Substitutions in an antibody Fv directed at a Clostridium XkdX family protein

The surface this Fv covers on its target, an XkdX family protein from Clostridium, is mostly helical. Exposed alanine, leucine and tyrosine side chains lie among acidic ones, with the N-terminus close by. Every structure and binding effect described here is computed, and none is measured.

Target sequence: MTTMQTLLGNILRNRINAELKKETKDFTTIQETIDIFLAGDKITTEQYAEFTNLIAPTNAESTAS

Starting Fv: VH: EVQLVESGGGLVQPGGSLRLSCAASGFTSPRAFYHWVRQAPGKGLEWVARIFEKIGVARYADSVKGRFTISADTSKNTAYLQMNSLRAEDTAVYYCAKQTLDYENNGIYVWGQGTLVTVSS VL: DIQMTQSPSSLSASVGDRVTITCRASQDGGESKSNNVAWYQQKPGKAPKLLIYWATNLHSGVPSRFSGSGSGTDFTLTISSLQPEDFATYYCQQVYSNSYTFGQGTKVEIK

This is the structural model for those sequences.
């Protein structure tokens, strides 16, 4: 993990944690940023999995048909 | 329960072109990397390329840069490898693999059965 | 690119033996270290099968006799009690941003 990946990952984690504290949560913009950062190698696949895990309970599982 | 089926392998002359397909089925998500990995007869595994399906950004091994193009069509749940300027050393079984990046996916890879590409005069 | 060197290249062992395979990354990222190392089993004519992800996590359905350890540049796959079905070639892979390099493989044969 590079210094930039560590910094950007910490920024993303802080934004996720701040959003989790809100009564009404919206991860749309945060998710877009996570996707763009992964595509540009600005975060690792490890960081991507962590952030997806942190927001997944809020996004409700979509396995029901 | 993603399943992958590769197709498009065959015999081709040096300098020729071939397009491989990797059809995914089952529950799938665009938050994934498709990978192509090849294995020359009697040799080890060699990573070739990957694409982030959702964004469409690709990466390549140095040995194939400028000759191969990976792409994905999310509406068809299919990835492709366009191989141009083929050489004898490109002879291999080509595997498609999918690395799912969703909440449940802690680095899990799903592999297809592979398709044989033979580059010979 | 990161090179992954496996040791040994081949080994022979008896059923019930403890088997250890090592994998060494040629470049330790000084600014970053990734423990995203995967271990695969491949039998002749078959696609590779995932055993271990993130260096230590056992993939679902893989027998508990398989385990992974290590960090940084040195990683180990251990089979605590070798079974007849464990005849295979084993590969490590460093999964890191733009590097997906495989080790050269270790062939495990039963005596």
């Amino acid at each position: 993990m590079t210094t930039m990946q560590t910094l950007l990952g910490n920024i993303l984690r802080n934004r996720i944690n701040a959003e989790l504290k809100k009564e009404t949560k919206d991860f749309t913009t945060i998710q877009e940023t996570i996707d763009i950062f992964l595509a540009g190698d600005k975060i690792t696949t490890e960081q991507y999995a962590e952030f997806t895990n942190l927001i997944a309970p809020t996004n409700a599982e979509s396995t029901a048909s | 329960e993603v399943q992958l089926v590769e197709s498009g392998g065959g015999l081709v002359q040096p300098g020729g072109s071939l397009r491989l397909s990797c059809a995914a089925s089952g529950f799938t998500s665009p938050r994934a990397f498709y990978h192509w990995v090849r294995q020359a007869p009697g040799k080890g595994l060699e990573w070739v390329a990957r694409i982030f399906e959702k964004i469409g950004v690709a990466r390549y091994a140095d040995s194939v840069k400028g000759r191969f193009t990976i792409s994905a069509d999310t509406s068809k749940n299919t990835a492709y490898l366009q191989m141009n300027s083929l050489r004898a050393e490109d002879t291999a079984v080509y595997y498609c693999a999918k690395q799912t990046l969703d909440y449940e996916n802690n680095g899990i890879y799903v592999w297809g059965q592979g398709t044989l590409v033979t580059v010979s005069s | 690119d990161i090179q992954m060197t496996q040791s040994p290249s081949s080994l022979s062992a008896s059923v019930g033996d403890r088997v250890t395979i090592t994998c060494r990354a040629s470049q330790d990222g000084g600014e970053s270290k990734s423990n995203n190392v995967a271990w695969y089993q491949q039998k002749p004519g078959k696609a590779p099968k995932l055993l271990i992800y993130w260096a230590t996590n056992l993939h679902s359905g893989v027998p508990s006799r398989f385990s992974g350890s290590g960090s940084g540049t040195d990683f180990t796959l251990t089979i605590s009690s070798l079974q007849p079905e464990d005849f295979a070639t084993y590969y490590c892979q460093q999964v890191y941003s733009n590097s997906y390099t495989f080790g050269q493989g270790t062939k495990v044969e039963i005596k």

Numbering runs sequentially along each chain. At the start, VH Phe33, Phe52 and Leu101 together cover target Leu38, Ala39, Thr45 and Tyr48. VH Lys54 pairs with target Asp35, and VH Arg50 and Arg59 with target Asp41, while VL meets target Met1 and Glu46.

Round 1 changes VL Glu31 to Ser, and predicted binding is about the same, so the starting design remains the current lead. The glutamate, in CDR-L1, only grazes target Met1 and Thr2, and serine makes no lasting contact. New contacts from VL Tyr96 and Asn98 bring no net benefit.

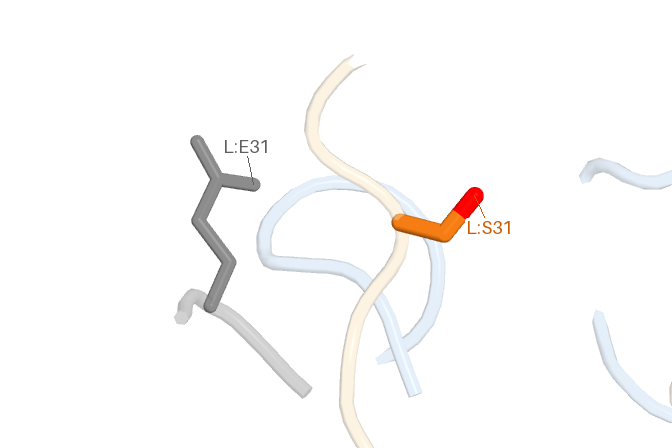
VL Glu31 to Ser, with the old side chain gray and the new one orange; target residues, blue in these close-ups, are too distant to appear here. Each close-up shows one of several predicted models, with close polar atoms joined by dashes; the text follows the consensus of the predictions, so the two can differ.

In round 2, VH Ile55 to Leu gives a predicted gain and becomes the current lead. This CDR-H2 residue stays against target Asp35 but trades target Ala39 for Ile36. The two side chains are the same size, so moving the branch outward probably fits the helix surface better.

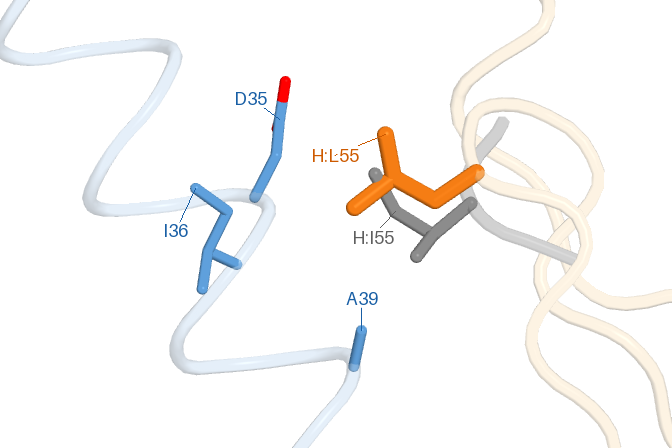
VH Ile55 to Leu beside target Asp35, Ile36 and Ala39.

Round 3 tries VL Glu31 to Ser on this new background, and it scores level with the current lead. A contact with target Thr2 disappears, while VH Phe52 picks up target Tyr48 and VL Asn98 meets target Asp41. The glutamate stays, though it seems to contribute little.

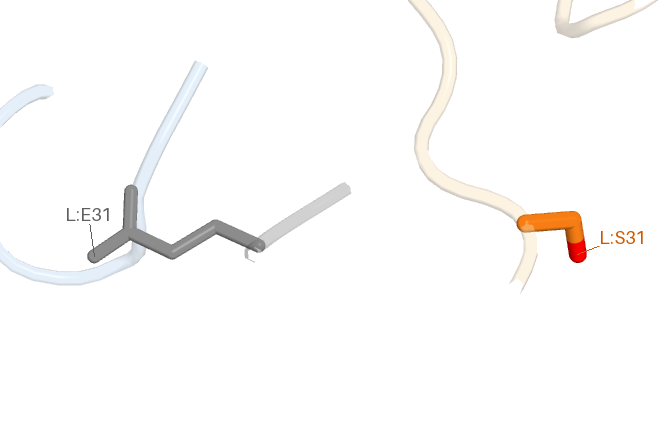
VL Glu31 to Ser, with no target residue near enough to draw.

Round 4 combines VH Asp102 to Thr, Tyr103 to Leu and Tyr109 to Asn with VL Ser34 to Arg. Predicted affinity is higher, and all four are kept. In CDR-H3, Leu103 retains the tyrosine's contact with target Asn53 and adds Ala49, which VH Thr102 now brushes; VH position 109 makes no steady contact either way. VL Arg34 forms a salt bridge with target Glu46, where serine only skimmed target Met1, and VH Arg31 gains one with target Asp35. Closer packing and a better charge match to this acidic surface could both help, but no substitution can be credited alone.

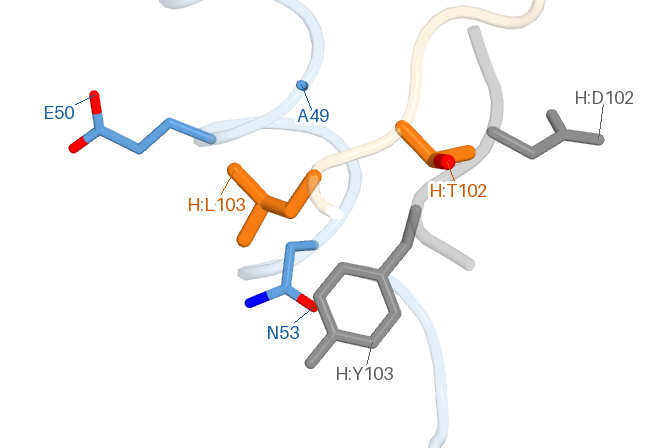
VH Tyr103 to Leu and Asp102 to Thr, with target Ala49, Glu50 and Asn53.

With VH Tyr34 to Ile, VH Val57 to Ala and VL Ser32 to Thr in round 5, computed binding goes up, and this variant becomes the current lead. VL Thr32, with its extra methyl group, rests on target Met1, which serine hardly reached. VH Ala57 still meets target Ala39, VH position 34 has no stable contact before or after, and VH Leu103 extends to target Glu50. These small differences do not reveal which substitution matters.

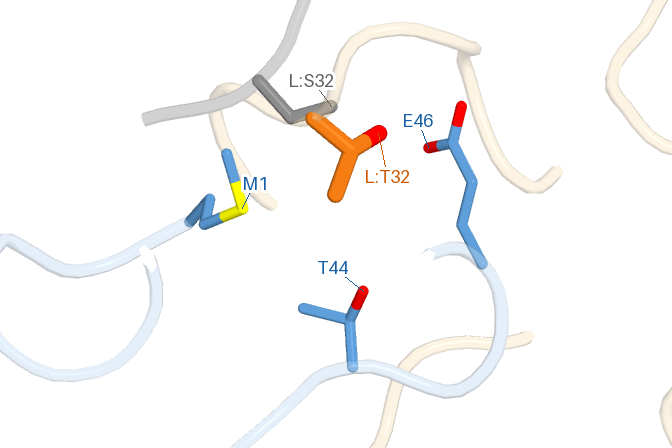
VL Ser32 to Thr near target Met1, Thr44 and Glu46.

Round 6 changes VH Arg31 to Lys, Arg50 to Lys, Lys54 to Asn and Leu101 to Phe. Predicted binding is far weaker, and the set is dropped. The variant cannot be placed reliably, so only the old contacts offer clues. VH Arg31 and Lys54 paired with target Asp35, VH Arg50 with target Asp41, and VH Leu101 lay against target Thr45 and Tyr48. Asparagine removes a charge, lysine lacks arginine's broad hydrogen-bonding head, and phenylalanine adds bulk; any of these could be responsible.

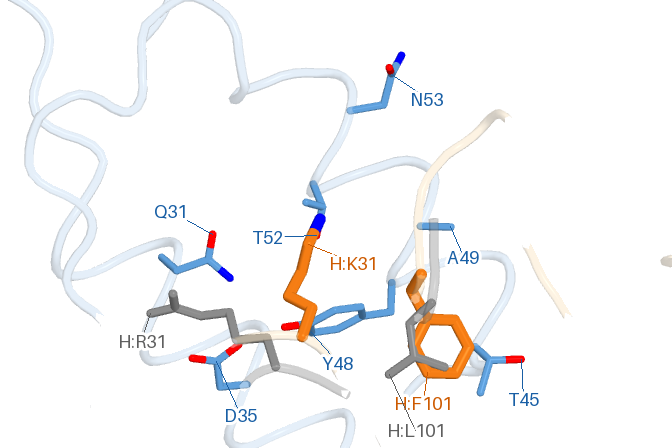
VH Arg31 to Lys and Leu101 to Phe, overlaid on the earlier pose near target Gln31, Asp35, Thr45 and Tyr48.

Round 7 brings VH Asn105 to Glu with VL Lys33 to Ser and Ser99 to Pro, leaving predicted affinity essentially unchanged; none is kept. The backbone hydrogen bond from VL Lys33 to target Glu46 goes, while the other two positions stay out of steady contact. New hydrogen bonds, from VH Arg59 to target Ala39 and VL Gly29 to target Met1, may compensate.

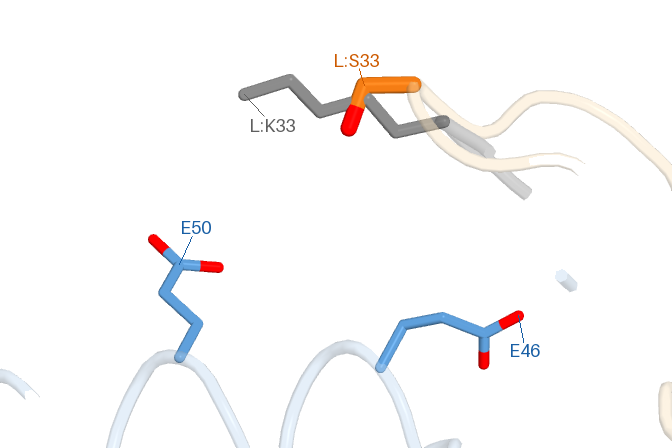
VL Lys33 to Ser, with target Glu46 and Glu50.

In round 8, VH Leu103 to Tyr comes with VL Glu31 to Leu, Thr32 to Ala and Lys33 to His. The variant scores below the current lead and is set aside. VH Tyr103 holds target Asn53 but loses Ala49 and Glu50. In VL, Ala32 loosens the contact with target Met1, Leu31 remains marginal, and His33 leans on target Glu46 without the backbone hydrogen bond. The result fits a preference for leucine at VH position 103, although the VL substitutions may share the cost.

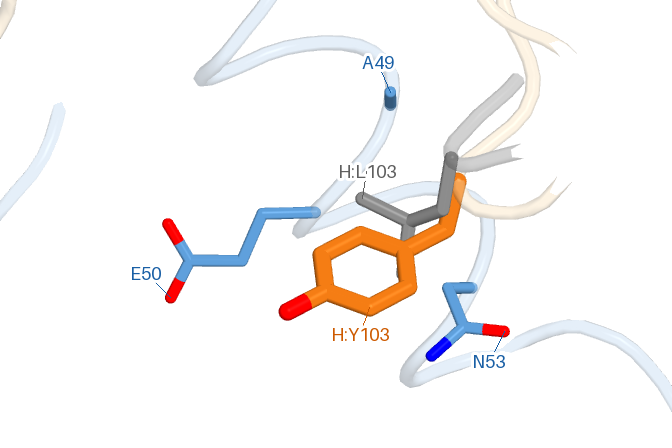
VH Leu103 to Tyr beside target Ala49, Glu50 and Asn53.

Round 9 joins VH Thr100 to Gly with VL Glu31 to Ser, Arg34 to His and Asn57 to Ser. Computed binding holds about steady, and the current lead stands. VL His34 gives up arginine's salt bridges to target Glu46 and Glu50, and the other substituted positions touch the target faintly or not at all. Those bridges therefore look dispensable, unless another change offsets their loss. Ion pairs on a protein surface often add little, because water competes for both partners.

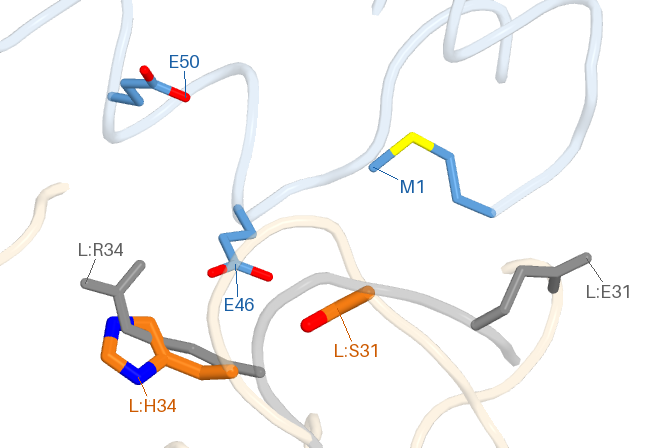
VL Arg34 to His and Glu31 to Ser, with target Met1, Glu46 and Glu50.

VH Phe52 to Leu, VH Lys54 to Arg and VL Trp54 to Phe, in round 10, produce a large predicted loss and are discarded. VH Phe52 spanned target Asp35, Leu38 and Ala39, whereas leucine reaches only Ala39. VL Phe54 keeps target Glu46 but loses Ala49, and the Fv shifts. Since VH Arg54 preserves the salt bridge to target Asp35, the reduced aromatic surface is the likelier cause.

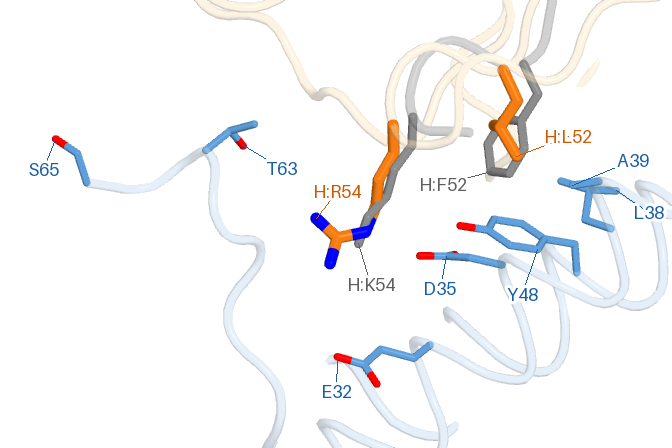
VH Phe52 to Leu and Lys54 to Arg, with target residues including Asp35, Leu38, Ala39 and Tyr48.

Round 11 changes VH Phe33 to Ile and Thr102 to Val, plus VL Lys33 to Arg and Arg34 to Lys. Predicted affinity is much lower, so nothing carries forward, and no trustworthy pose emerges. Previously, VH Phe33 covered target Leu38 and Thr45, VH Thr102 grazed target Ala49, and both VL residues engaged target Glu46. Those VL positions tolerated other replacements in rounds 7 and 9, which points tentatively to the missing phenylalanine ring.

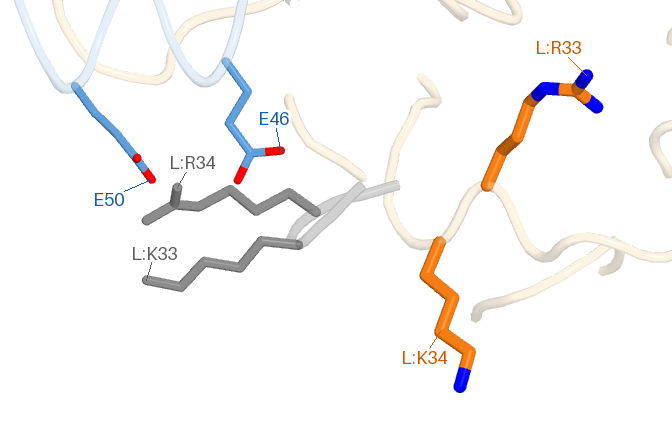
VL Lys33 to Arg and Arg34 to Lys, overlaid on the earlier pose beside target Glu46 and Glu50.

Round 12 introduces VH Phe52 to Leu, Leu55 to Ser and Asn106 to Phe, and scores far below the current lead, which stays. VH Leu52 loses target Leu38, and VH Ser55 only skims target Ile36 where leucine covered Asp35, Ile36 and Ala39. VH Phe106 does find target Leu38 and Tyr48, but the Fv moves and the salt bridge from VH Arg50 to target Asp41 breaks. The new hydrophobic contacts apparently cannot replace the original CDR-H2 fit.

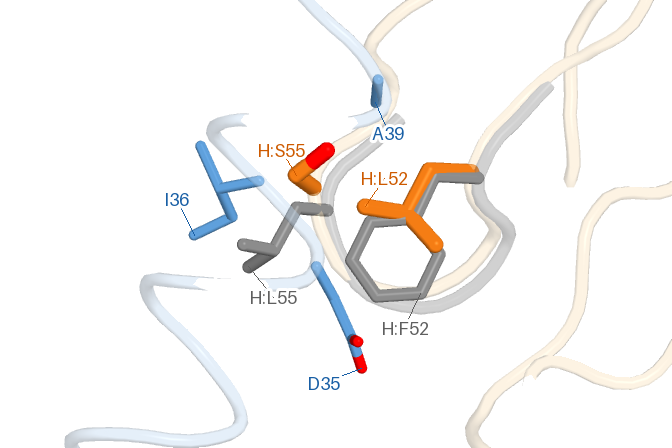
VH Phe52 to Leu and Leu55 to Ser, with target Asp35, Ile36 and Ala39.

In round 13, with VH Arg31 to Gln, Lys54 to Leu and Asn106 to Ile, computed binding goes down sharply and the variant is dropped. Its placement is too uncertain to read contacts from. VH Asn106 only brushed the target, but the other two residues supplied both salt bridges to target Asp35, so losing those charges is a plausible explanation.

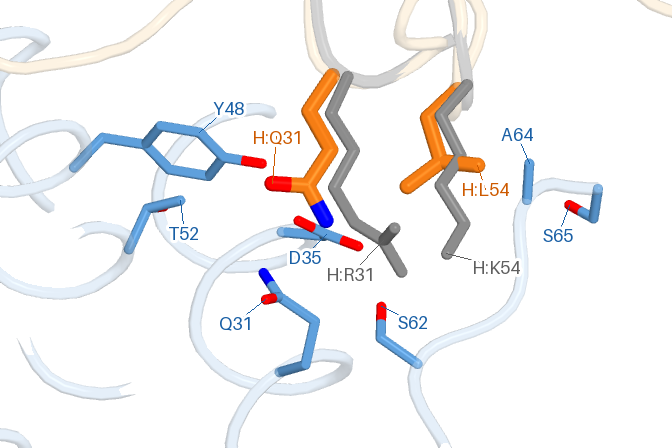
VH Arg31 to Gln and Lys54 to Leu, overlaid on the earlier pose near target Gln31, Asp35 and Tyr48.

Round 14 pairs VH Arg50 to Tyr and Ala57 to Leu with VL Lys33 to Asn and Ser97 to Arg. Predicted binding is much weaker, and the current lead is retained. VH Tyr50 loses the salt bridge to target Asp41, and VL Arg97 provides no substitute. VH Leu57 still touches target Ala39, while VL positions 33 and 34 lose their backbone hydrogen bonds to target Glu46. The missing VH arginine is a strong suspect, though its effect is not isolated.

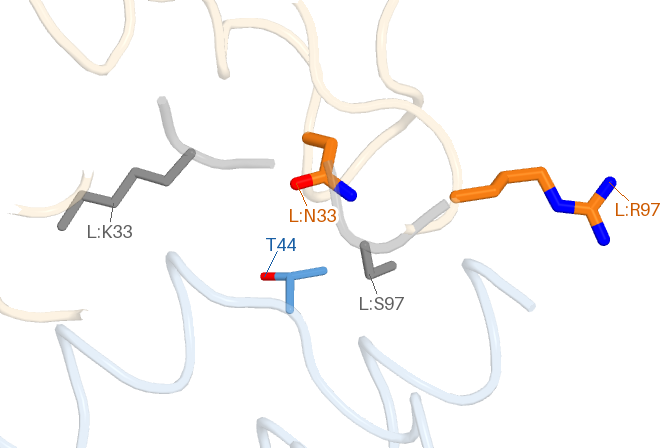
VL Lys33 to Asn and Ser97 to Arg, with target Thr44.

Round 15 changes VH Arg31 to Ser, Phe52 to Gly, Arg59 to Leu and Leu101 to Val, for a large predicted loss; none is adopted. These smaller side chains give up salt bridges to target Asp35 and Asp41 and packing against target Leu38 and Tyr48. The Fv sits differently, with VH Val101 against target Phe27 and Thr28, presumably because too little of the original interface survives.

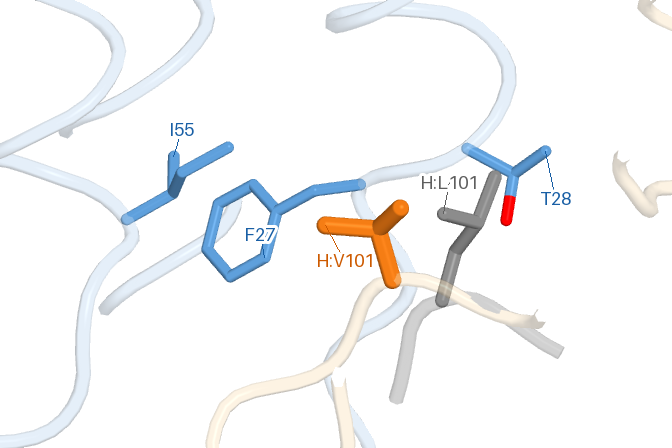
VH Leu101 to Val, with the old binder overlaid on the new pose beside target Phe27, Thr28 and Ile55.

The best design overall is the one from round 5, with predicted binding far stronger than at the start and a moderately confident modelled interface. It carries VH Tyr34 to Ile, Ile55 to Leu, Val57 to Ala, Asp102 to Thr, Tyr103 to Leu and Tyr109 to Asn, with VL Ser32 to Thr and Ser34 to Arg.

Final Fv: VH: EVQLVESGGGLVQPGGSLRLSCAASGFTSPRAFIHWVRQAPGKGLEWVARIFEKLGAARYADSVKGRFTISADTSKNTAYLQMNSLRAEDTAVYYCAKQTLTLENNGINVWGQGTLVTVSS VL: DIQMTQSPSSLSASVGDRVTITCRASQDGGETKRNNVAWYQQKPGKAPKLLIYWATNLHSGVPSRFSGSGSGTDFTLTISSLQPEDFATYYCQQVYSNSYTFGQGTKVEIK

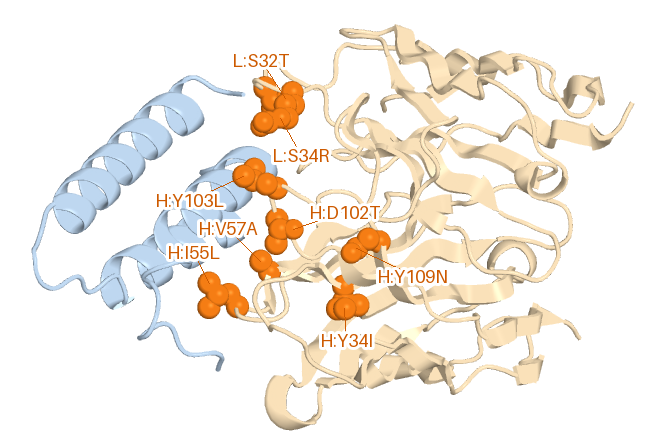
The final complex, with the target pale blue, the Fv pale orange and side chains that differ from the start as orange spheres.

The predictions favor a hydrophobic center flanked by positive charges, though most of the evidence comes from grouped substitutions. The center calls for aromatic rings at VH 33 and 52 over target Leu38, with leucines at VH 55 against target Ile36, VH 101 against target Thr45 and Tyr48, and VH 103 against target Ala49. Around it, VH Arg31 and Lys54 pair with target Asp35, VH Arg50 and Arg59 pair with target Asp41, and VL Trp54 covers target Glu46 and Ala49. CDR-L1 is more forgiving, particularly at VL 31. The predictions argue against shrinking the aromatic side chains, removing the basic partners of the two aspartates, or accepting a new contact that displaces this arrangement.